Designing a nanobody against a mercury transport protein

A phenylalanine sits on a strand near the end of the target chain, a large aromatic residue in a stretch that is otherwise rich in polar ones. The target is the periplasmic component of a mercuric transport protein from Candidatus Heimdallarchaeota archaeon LC_3, possibly a single domain of it.

Target sequence: MLNKKISKFSIFGMNCGNCVRNIRNSLTKIKGIDRVSINFFKKEAEIIFDPKFIQISTITEVINSLGYKGQEIATFELNQ

Starting nanobody: QVQLQESGGGLVQAGGSLRLSCAASGTILSIYNIGWYRQAPGKERELVAGIIDGRLTLYADSVKGRFTISRDNAKNTVYLQMNSLKPEDTAVYYCAVTSGRMIGSADDYSYWGQGTQVTVSS

Predicted starting complex, target first:
């Protein structure tokens, strides 16, 4: 029942420290986002989310609306 | 000082099963996020199964329903049970551990085993 996912994204255009904070803060406010981990130097994020509330396409749209270019690279199902 | 040693690989016919083991020394496995990676010839290492945050398991879509990761903390060992094996599963399998937050990239892992070959014949 509690089948969440973790998705890895590349994020182009993330060139400053404030970029990480802005992306993290914007995503963590959204229903269904459980955790956002960002590696600034690799320009990558790993996001744990509940697909019942949010989809990968919506996550990508949020990243893009902040002025970056997000692309999902890999997605895994999480089980308890 | 930290060492990971894989075992249990071999040659198996399609449809068969293998159980891989990864024994750790010089550390306690339960303090890490743990991953099984595989690397086929000419391809990058890919994460196929993992244990994160001590309890959550993950699987790549290509192995979901066929592979099961488990851990025996008393033996400081992690296992990968591989059922319904396919020729596409042929690869060197590695166990790896990380204390970091990122778990989906091979270069985020601090310690790696030497690998065990799995070959699945058609």
């Amino acid at each position: 029942m509690l089948n969440k996912k973790i998705s890895k994204f590349s994020i182009f255009g993330m060139n400053c420290g404030n970029c990480v904070r802005n992306i993290r803060n914007s995503l963590t406010k959204i229903k269904g986002i459980d955790r956002v981990s960002i590696n600034f130097f690799k320009k990558e994020a790993e996001i744990i989310f509940d697909p019942k509330f949010i989809q990968i396409s919506t996550i990508t749209e949020v990243i893009n609306s902040l002025g970056y270019k997000g692309q999902e690279i890999a997605t895994f199902e999480l089980n308890q | 000082q930290v060492q990971l040693q894989e075992s249990g690989g071999g040659l198996v016919q399609a449809g068969g099963s293998l159980r891989l083991s990864c024994a750790a020394s010089g550390t306690i496995l339960s303090i890490y996020n743990i991953g099984w990676y595989r690397q086929a010839p000419g391809k990058e290492r890919e994460l196929v199964a993992g244990i994160i945050d001590g309890r959550l398991t993950l699987y790549a879509d290509s192995v979901k329903g066929r592979f099961t990761i488990s851990r025996d903390n008393a033996k400081n060992t992690v296992y990968l049970q591989m059922n319904s094996l396919k020729p596409e599963d042929t690869a060197v399998y590695y166990c790896a551990v990380t204390s970091g937050r990122m778990i989906g990239s091979a270069d985020d892992y601090s310690y790696w085993g030497q690998g065990t070959q799995v070959t699945v014949s058609s």

All structures and binding effects here are computed estimates that only experiments could confirm. Residues are numbered sequentially along each chain, without an antibody numbering scheme. Each trial alters the incumbent, the best design so far, which at first has no reliably modelled pose on the target.

1. Is binding gained or reduced by changing the binder's isoleucine 103 to serine, at a CDR3 position with no established contacts? Reduced, by prediction. The variant also lacks a dependable pose, so contacts offer no explanation, and the incumbent stays.

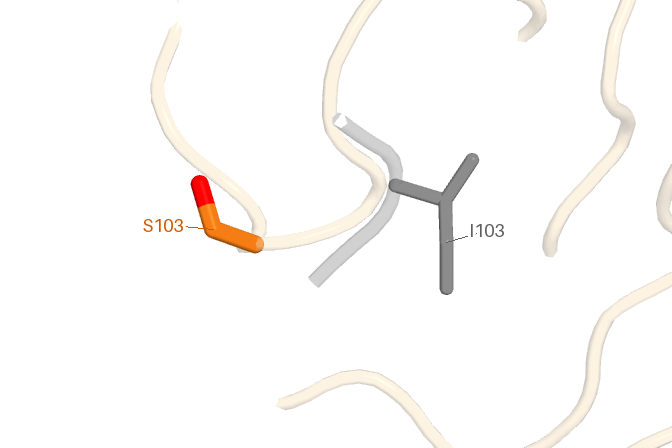
Isoleucine 103 to serine, with the old binder overlaid on the new pose and no target residue near enough to draw; close-ups show old side chains in gray, new in orange and target residues in blue. Dashes in these pictures mark polar contacts in a single prediction; the text counts only contacts that most of the models share.

2. How does a variant changing CDR3 arginine 101 to lysine, again without known partners, compare with the incumbent? It is predicted to bind about equally. The positive charge is conserved, the pose remains uncertain, and the change is not kept.

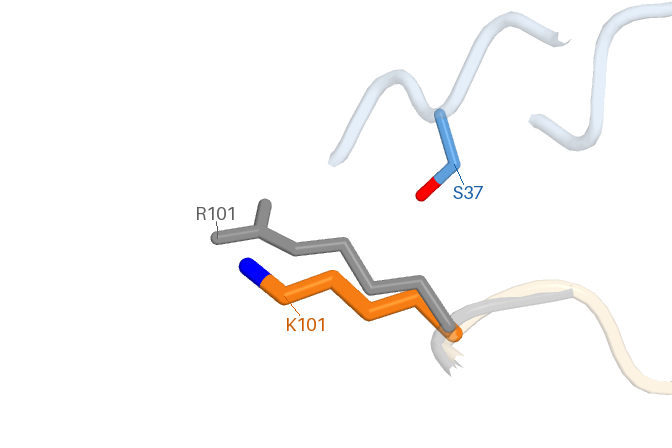
Arginine 101 to lysine, with target Ser37.

3. If the only differences were arginine 101 to serine and methionine 102 to glycine, both still unplaced on the target, would binding remain the same? No, it is expected to decrease. CDR3 loses two long side chains, but neither can be singled out, and no reliable pose emerges. Both changes are dropped.

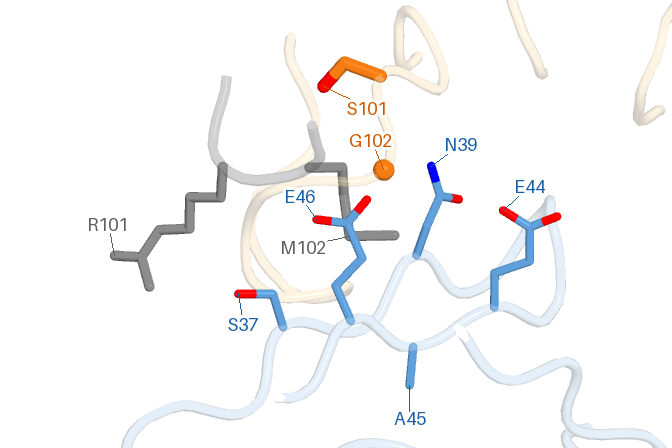
Arginine 101 to serine and methionine 102 to glycine, with target Ser37, Asn39, Glu44, Ala45 and Glu46.

4. Would changing CDR2 leucine 58 to tyrosine and CDR3 glycine 104 to aspartate, neither with defined contacts, make a better or a worse binder? A predicted worse binder. The pose stays unresolved, leaving the cause unknown and the incumbent in place.

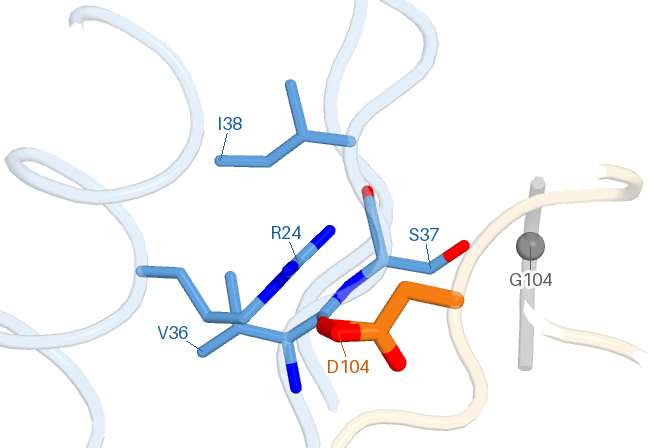
Glycine 104 to aspartate, with the old binder overlaid on the new pose, near target Arg24, Val36, Ser37 and Ile38.

5. Is binding gained or reduced by changing just methionine 102 to asparagine, its partners still unknown? Reduced, in the model. Hydrophobic character may matter here, though there is no trustworthy pose to show it. Met102 stays.

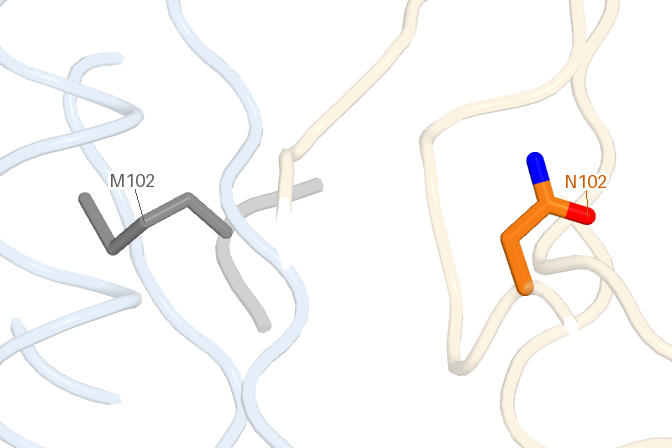
Methionine 102 to asparagine, with the old binder overlaid on the new pose and no target residue within drawing range.

6. How does the nanobody fare on changing CDR1 isoleucine 31 to threonine and CDR2 tyrosine 59 to phenylalanine, neither with settled contacts? It is predicted to bind more tightly and becomes the incumbent. A credible pose appears, in which Phe59 forms a backbone-to-backbone hydrogen bond with target Glu77, while Thr31 makes no lasting contact. That bond needs no particular side chain, so it does not reveal which change helps.

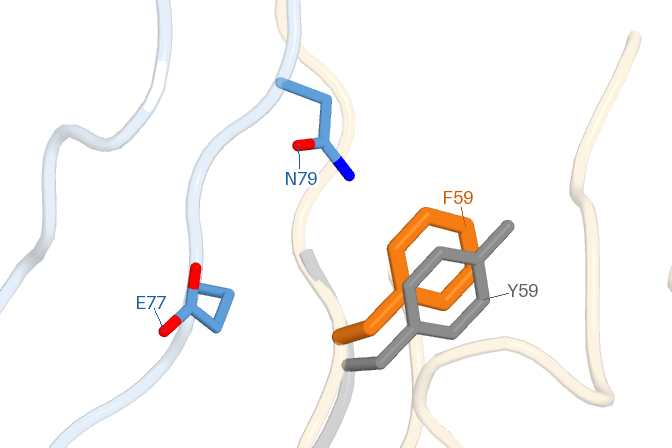
Tyrosine 59 to phenylalanine, with target Glu77 and Asn79.

7. The binder's Leu58 now rests against target Phe76 and Leu78. Would binding remain the same on changing leucine 58 to threonine? No, it is predicted to fall sharply, and the pose becomes unreliable. The smaller, more polar threonine probably cannot cover these two hydrophobic side chains. Leu58 stays.

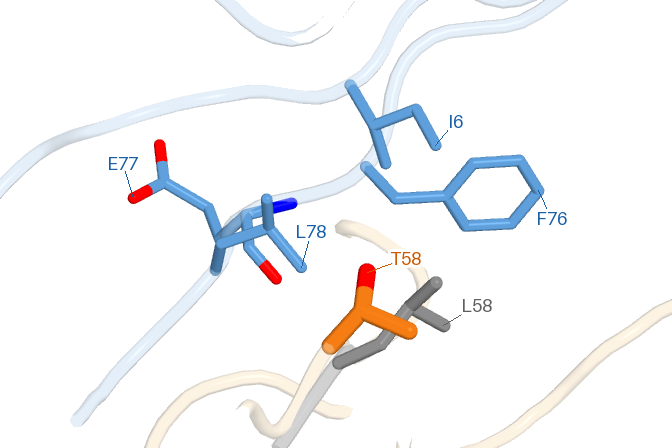
Leucine 58 to threonine, overlaid on the earlier design's pose, with target Ile6, Phe76, Glu77 and Leu78.

8. In CDR3, Asp108 forms a salt bridge with target Lys42 but lies near the like-charged Glu46. Does changing aspartate 108 to tyrosine make a better or a worse binder? A far better one, by prediction, and the new incumbent. Tyr108 packs against target Asn39 and Lys42 and hydrogen-bonds to Glu44. The binder's Met102 also gains packing with target Ile38 and Asn39, and its Asp107 with Lys42. Relief from repulsion and a broad ring with a polar tip probably outweigh the lost salt bridge.

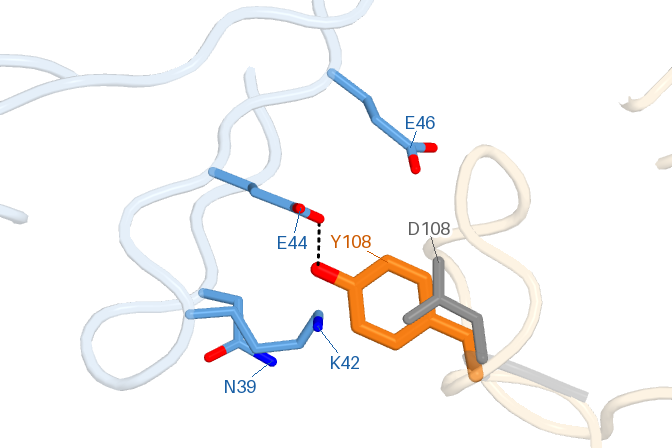
Aspartate 108 to tyrosine, with target Asn39, Lys42, Glu44 and Glu46.

9. The binder's Met102 lies across target Ser37, Ile38, Asn39, Glu44, Ala45 and Glu46, while its Asp107 packs and pairs charges with Lys42. Is binding gained or reduced by changing methionine 102 to leucine and aspartate 107 to leucine? Greatly reduced, in the model, so both are discarded. Leu102 reaches only Ser37 and Glu46, and Leu107 still touches Lys42 but cannot form a salt bridge. Either loss, or both, could be responsible.

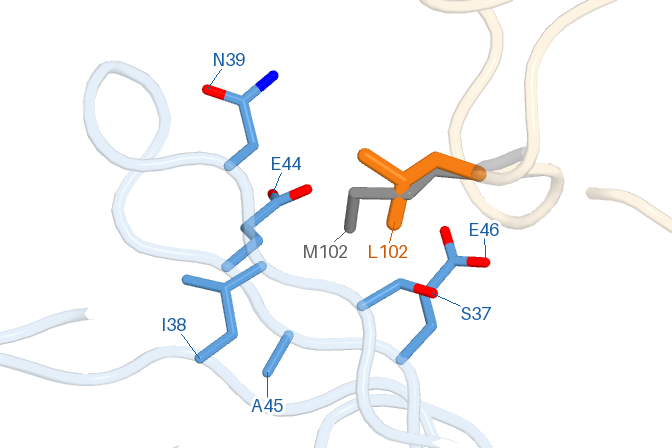
Methionine 102 to leucine, with target Ser37, Ile38, Asn39, Glu44, Ala45 and Glu46.

10. In CDR2, Leu56 leans on target Gln80. How does a variant changing leucine 56 to isoleucine compare? Its predicted binding matches the incumbent's. Ile56 touches target Met1 and Leu78 instead, apparently an even trade near the chain ends, and is not adopted.

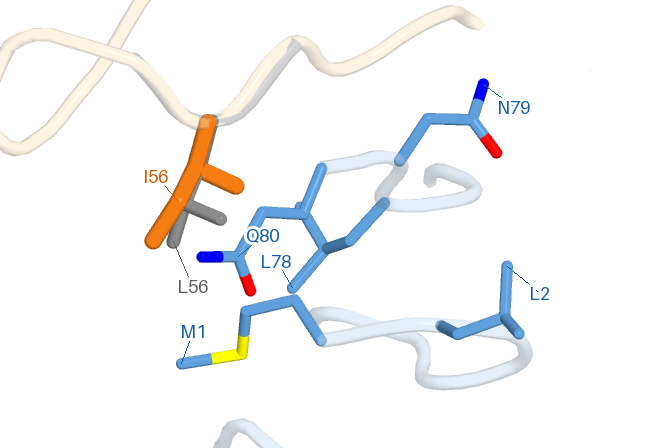
Leucine 56 to isoleucine, with target Met1, Leu2, Leu78, Asn79 and Gln80.

11. The binder's Gly104 makes backbone hydrogen bonds to target Lys8 and Glu46. If glycine 104 to leucine were the only difference, would binding remain the same? No, it is expected to increase, and this becomes the incumbent. Leu104 keeps the bond to Glu46 and nestles against target Ile6, Ser7, Lys8, Glu46 and Phe76, probably filling space that glycine leaves empty. Elsewhere, the binder's Thr57 gains a backbone hydrogen bond to target Asn79. Its Phe59 loses the bond to Glu77, its Ala60 leaves Phe76, and its Asp61 no longer sits near the like-charged Glu77.

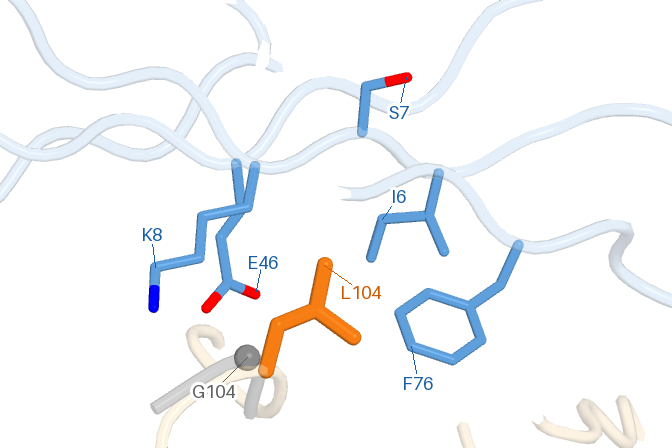
Glycine 104 to leucine, with target Ile6, Ser7, Lys8, Glu46 and Phe76.

12. The binder's Tyr108 touches target Asn39 and Lys42 and hydrogen-bonds to Glu44. Would changing tyrosine 108 to serine make a better or a worse binder? A worse one, as computed. Ser108 holds no consistent contact, suggesting that a hydroxyl needs the ring's reach and surface to be useful here. Tyr108 stays.

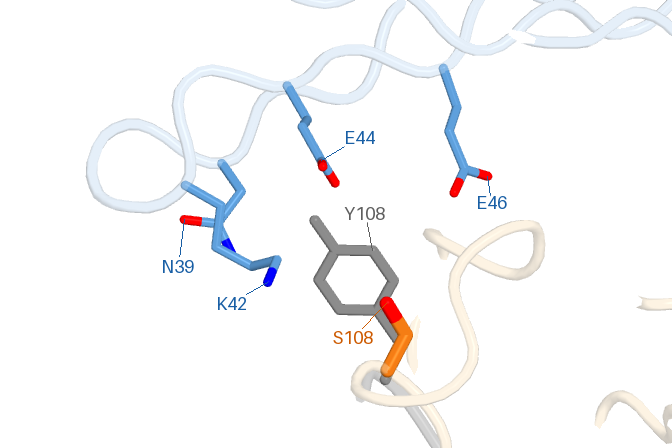
Tyrosine 108 to serine, with target Asn39, Lys42, Glu44 and Glu46.

13. In CDR3, Ser105 hydrogen-bonds to target Lys8 and Glu44. Is binding gained or reduced by changing serine 105 to threonine? Neither; the prediction is essentially unchanged. Thr105 keeps only the bond to Lys8, so the one to Glu44 may be dispensable. The incumbent keeps serine.

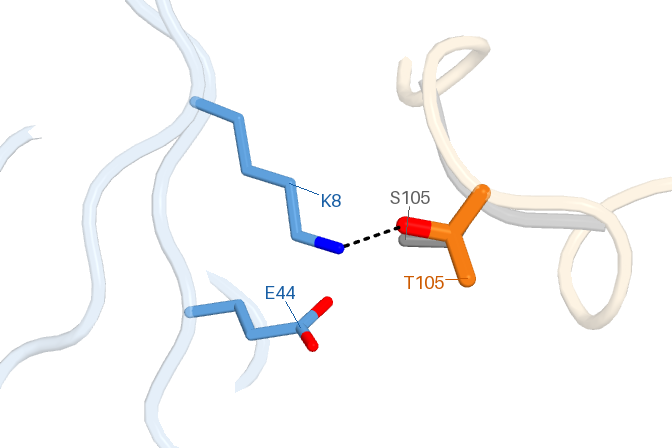
Serine 105 to threonine, with target Lys8 and Glu44.

14. The binder's Leu104 packs among target Ile6, Ser7, Lys8, Glu46 and Phe76. How does a variant changing leucine 104 to glutamate compare? It is predicted to bind more weakly and is set aside. Glu104 retains most of the packing and adds a backbone hydrogen bond to Lys8, but brings negative charge beside Glu46, a likely penalty. The binder also loses Ser105's bond to target Glu44 and Asp107's packing on Lys42.

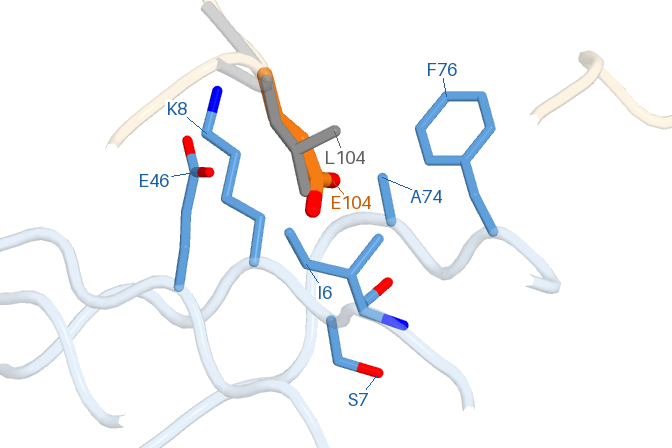
Leucine 104 to glutamate, with target Ile6, Lys8, Glu46, Ala74 and Phe76.

15. The binder's Leu104 fills that same patch, and its Ser105 bonds to target Lys8 and Glu44. Would binding remain the same on changing leucine 104 to histidine and serine 105 to tyrosine? No, it is expected to drop steeply, and no dependable pose survives. Two adjacent rings may crowd the site, though their effects cannot be separated. The incumbent stands.

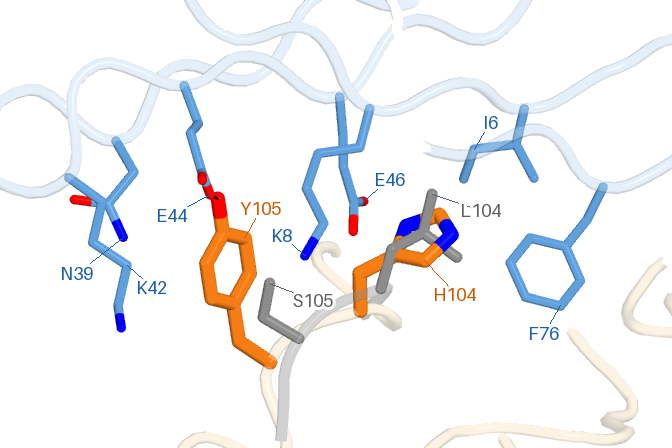
Leucine 104 to histidine and serine 105 to tyrosine, with target Ile6, Lys8, Asn39, Lys42, Glu44, Glu46 and Phe76.

16. The binder's Phe59 now only grazes target Phe76 and Asn79. Does changing phenylalanine 59 to tyrosine, the original residue, make a better or a worse binder? Neither; predicted binding stays comparable. Tyr59 is just as peripheral, which probably explains the tolerance, although the binder's Ser105 loses its bond to target Glu44. Phe59 is retained.

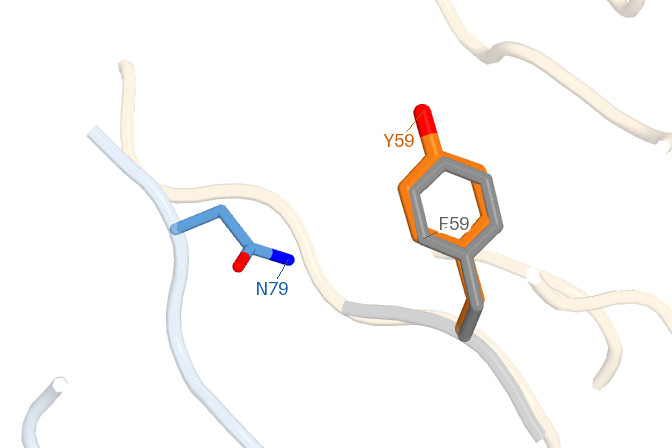
Phenylalanine 59 to tyrosine, with target Asn79.

The best design overall is the incumbent from trial 11, carrying Thr31, Phe59, Leu104 and Tyr108. It has a confidently modelled interface and is predicted to bind far better than the starting nanobody.

Final nanobody: QVQLQESGGGLVQAGGSLRLSCAASGTILSTYNIGWYRQAPGKERELVAGIIDGRLTLFADSVKGRFTISRDNAKNTVYLQMNSLKPEDTAVYYCAVTSGRMILSADYYSYWGQGTQVTVSS

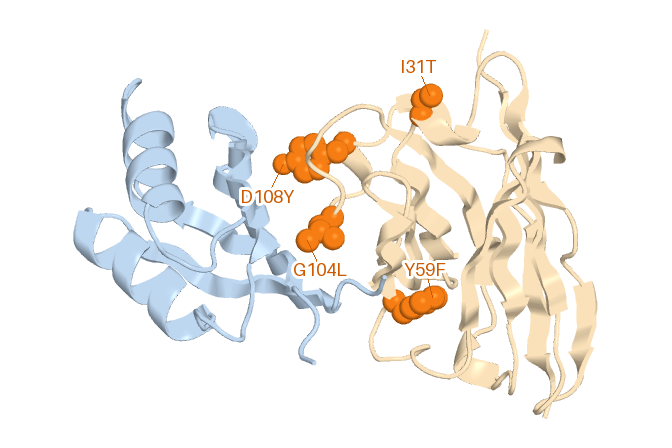
The whole final complex, with the target pale blue, the binder pale orange and the side chains that differ from the start as orange spheres.

What does this target want from a binder? The predictions favor hydrophobic cover around its Phe76, from leucine at binder position 58, which also meets Leu78, and leucine at 104, which also meets Ile6. Along the target's strands, they favor a tyrosine at binder 108 that reaches Asn39, Lys42 and Glu44, and a small hydroxyl side chain at 105 facing Lys8. Flexible methionine at 102 and aspartate at 107, paired with target Lys42, are worth keeping, although in this pose they are tested only together.

The model adds support that the trials do not probe in this pose. The binder's Leu47, Ile52 and Ile103 pack on target Phe76, Leu78 and Ile6 respectively, and its Asp53 and Lys64 form salt bridges with Arg35 and Glu77. Backbone hydrogen bonds link binder positions 103 and 104 to target Glu46, and 57 to Asn79. Binder positions 56 and 59 tolerate the conservative changes tried.

The predictions disfavor acidic side chains near target Glu46, small polar residues at binder 58, 102, 103 or 108, and rings placed at 104 and 105 together.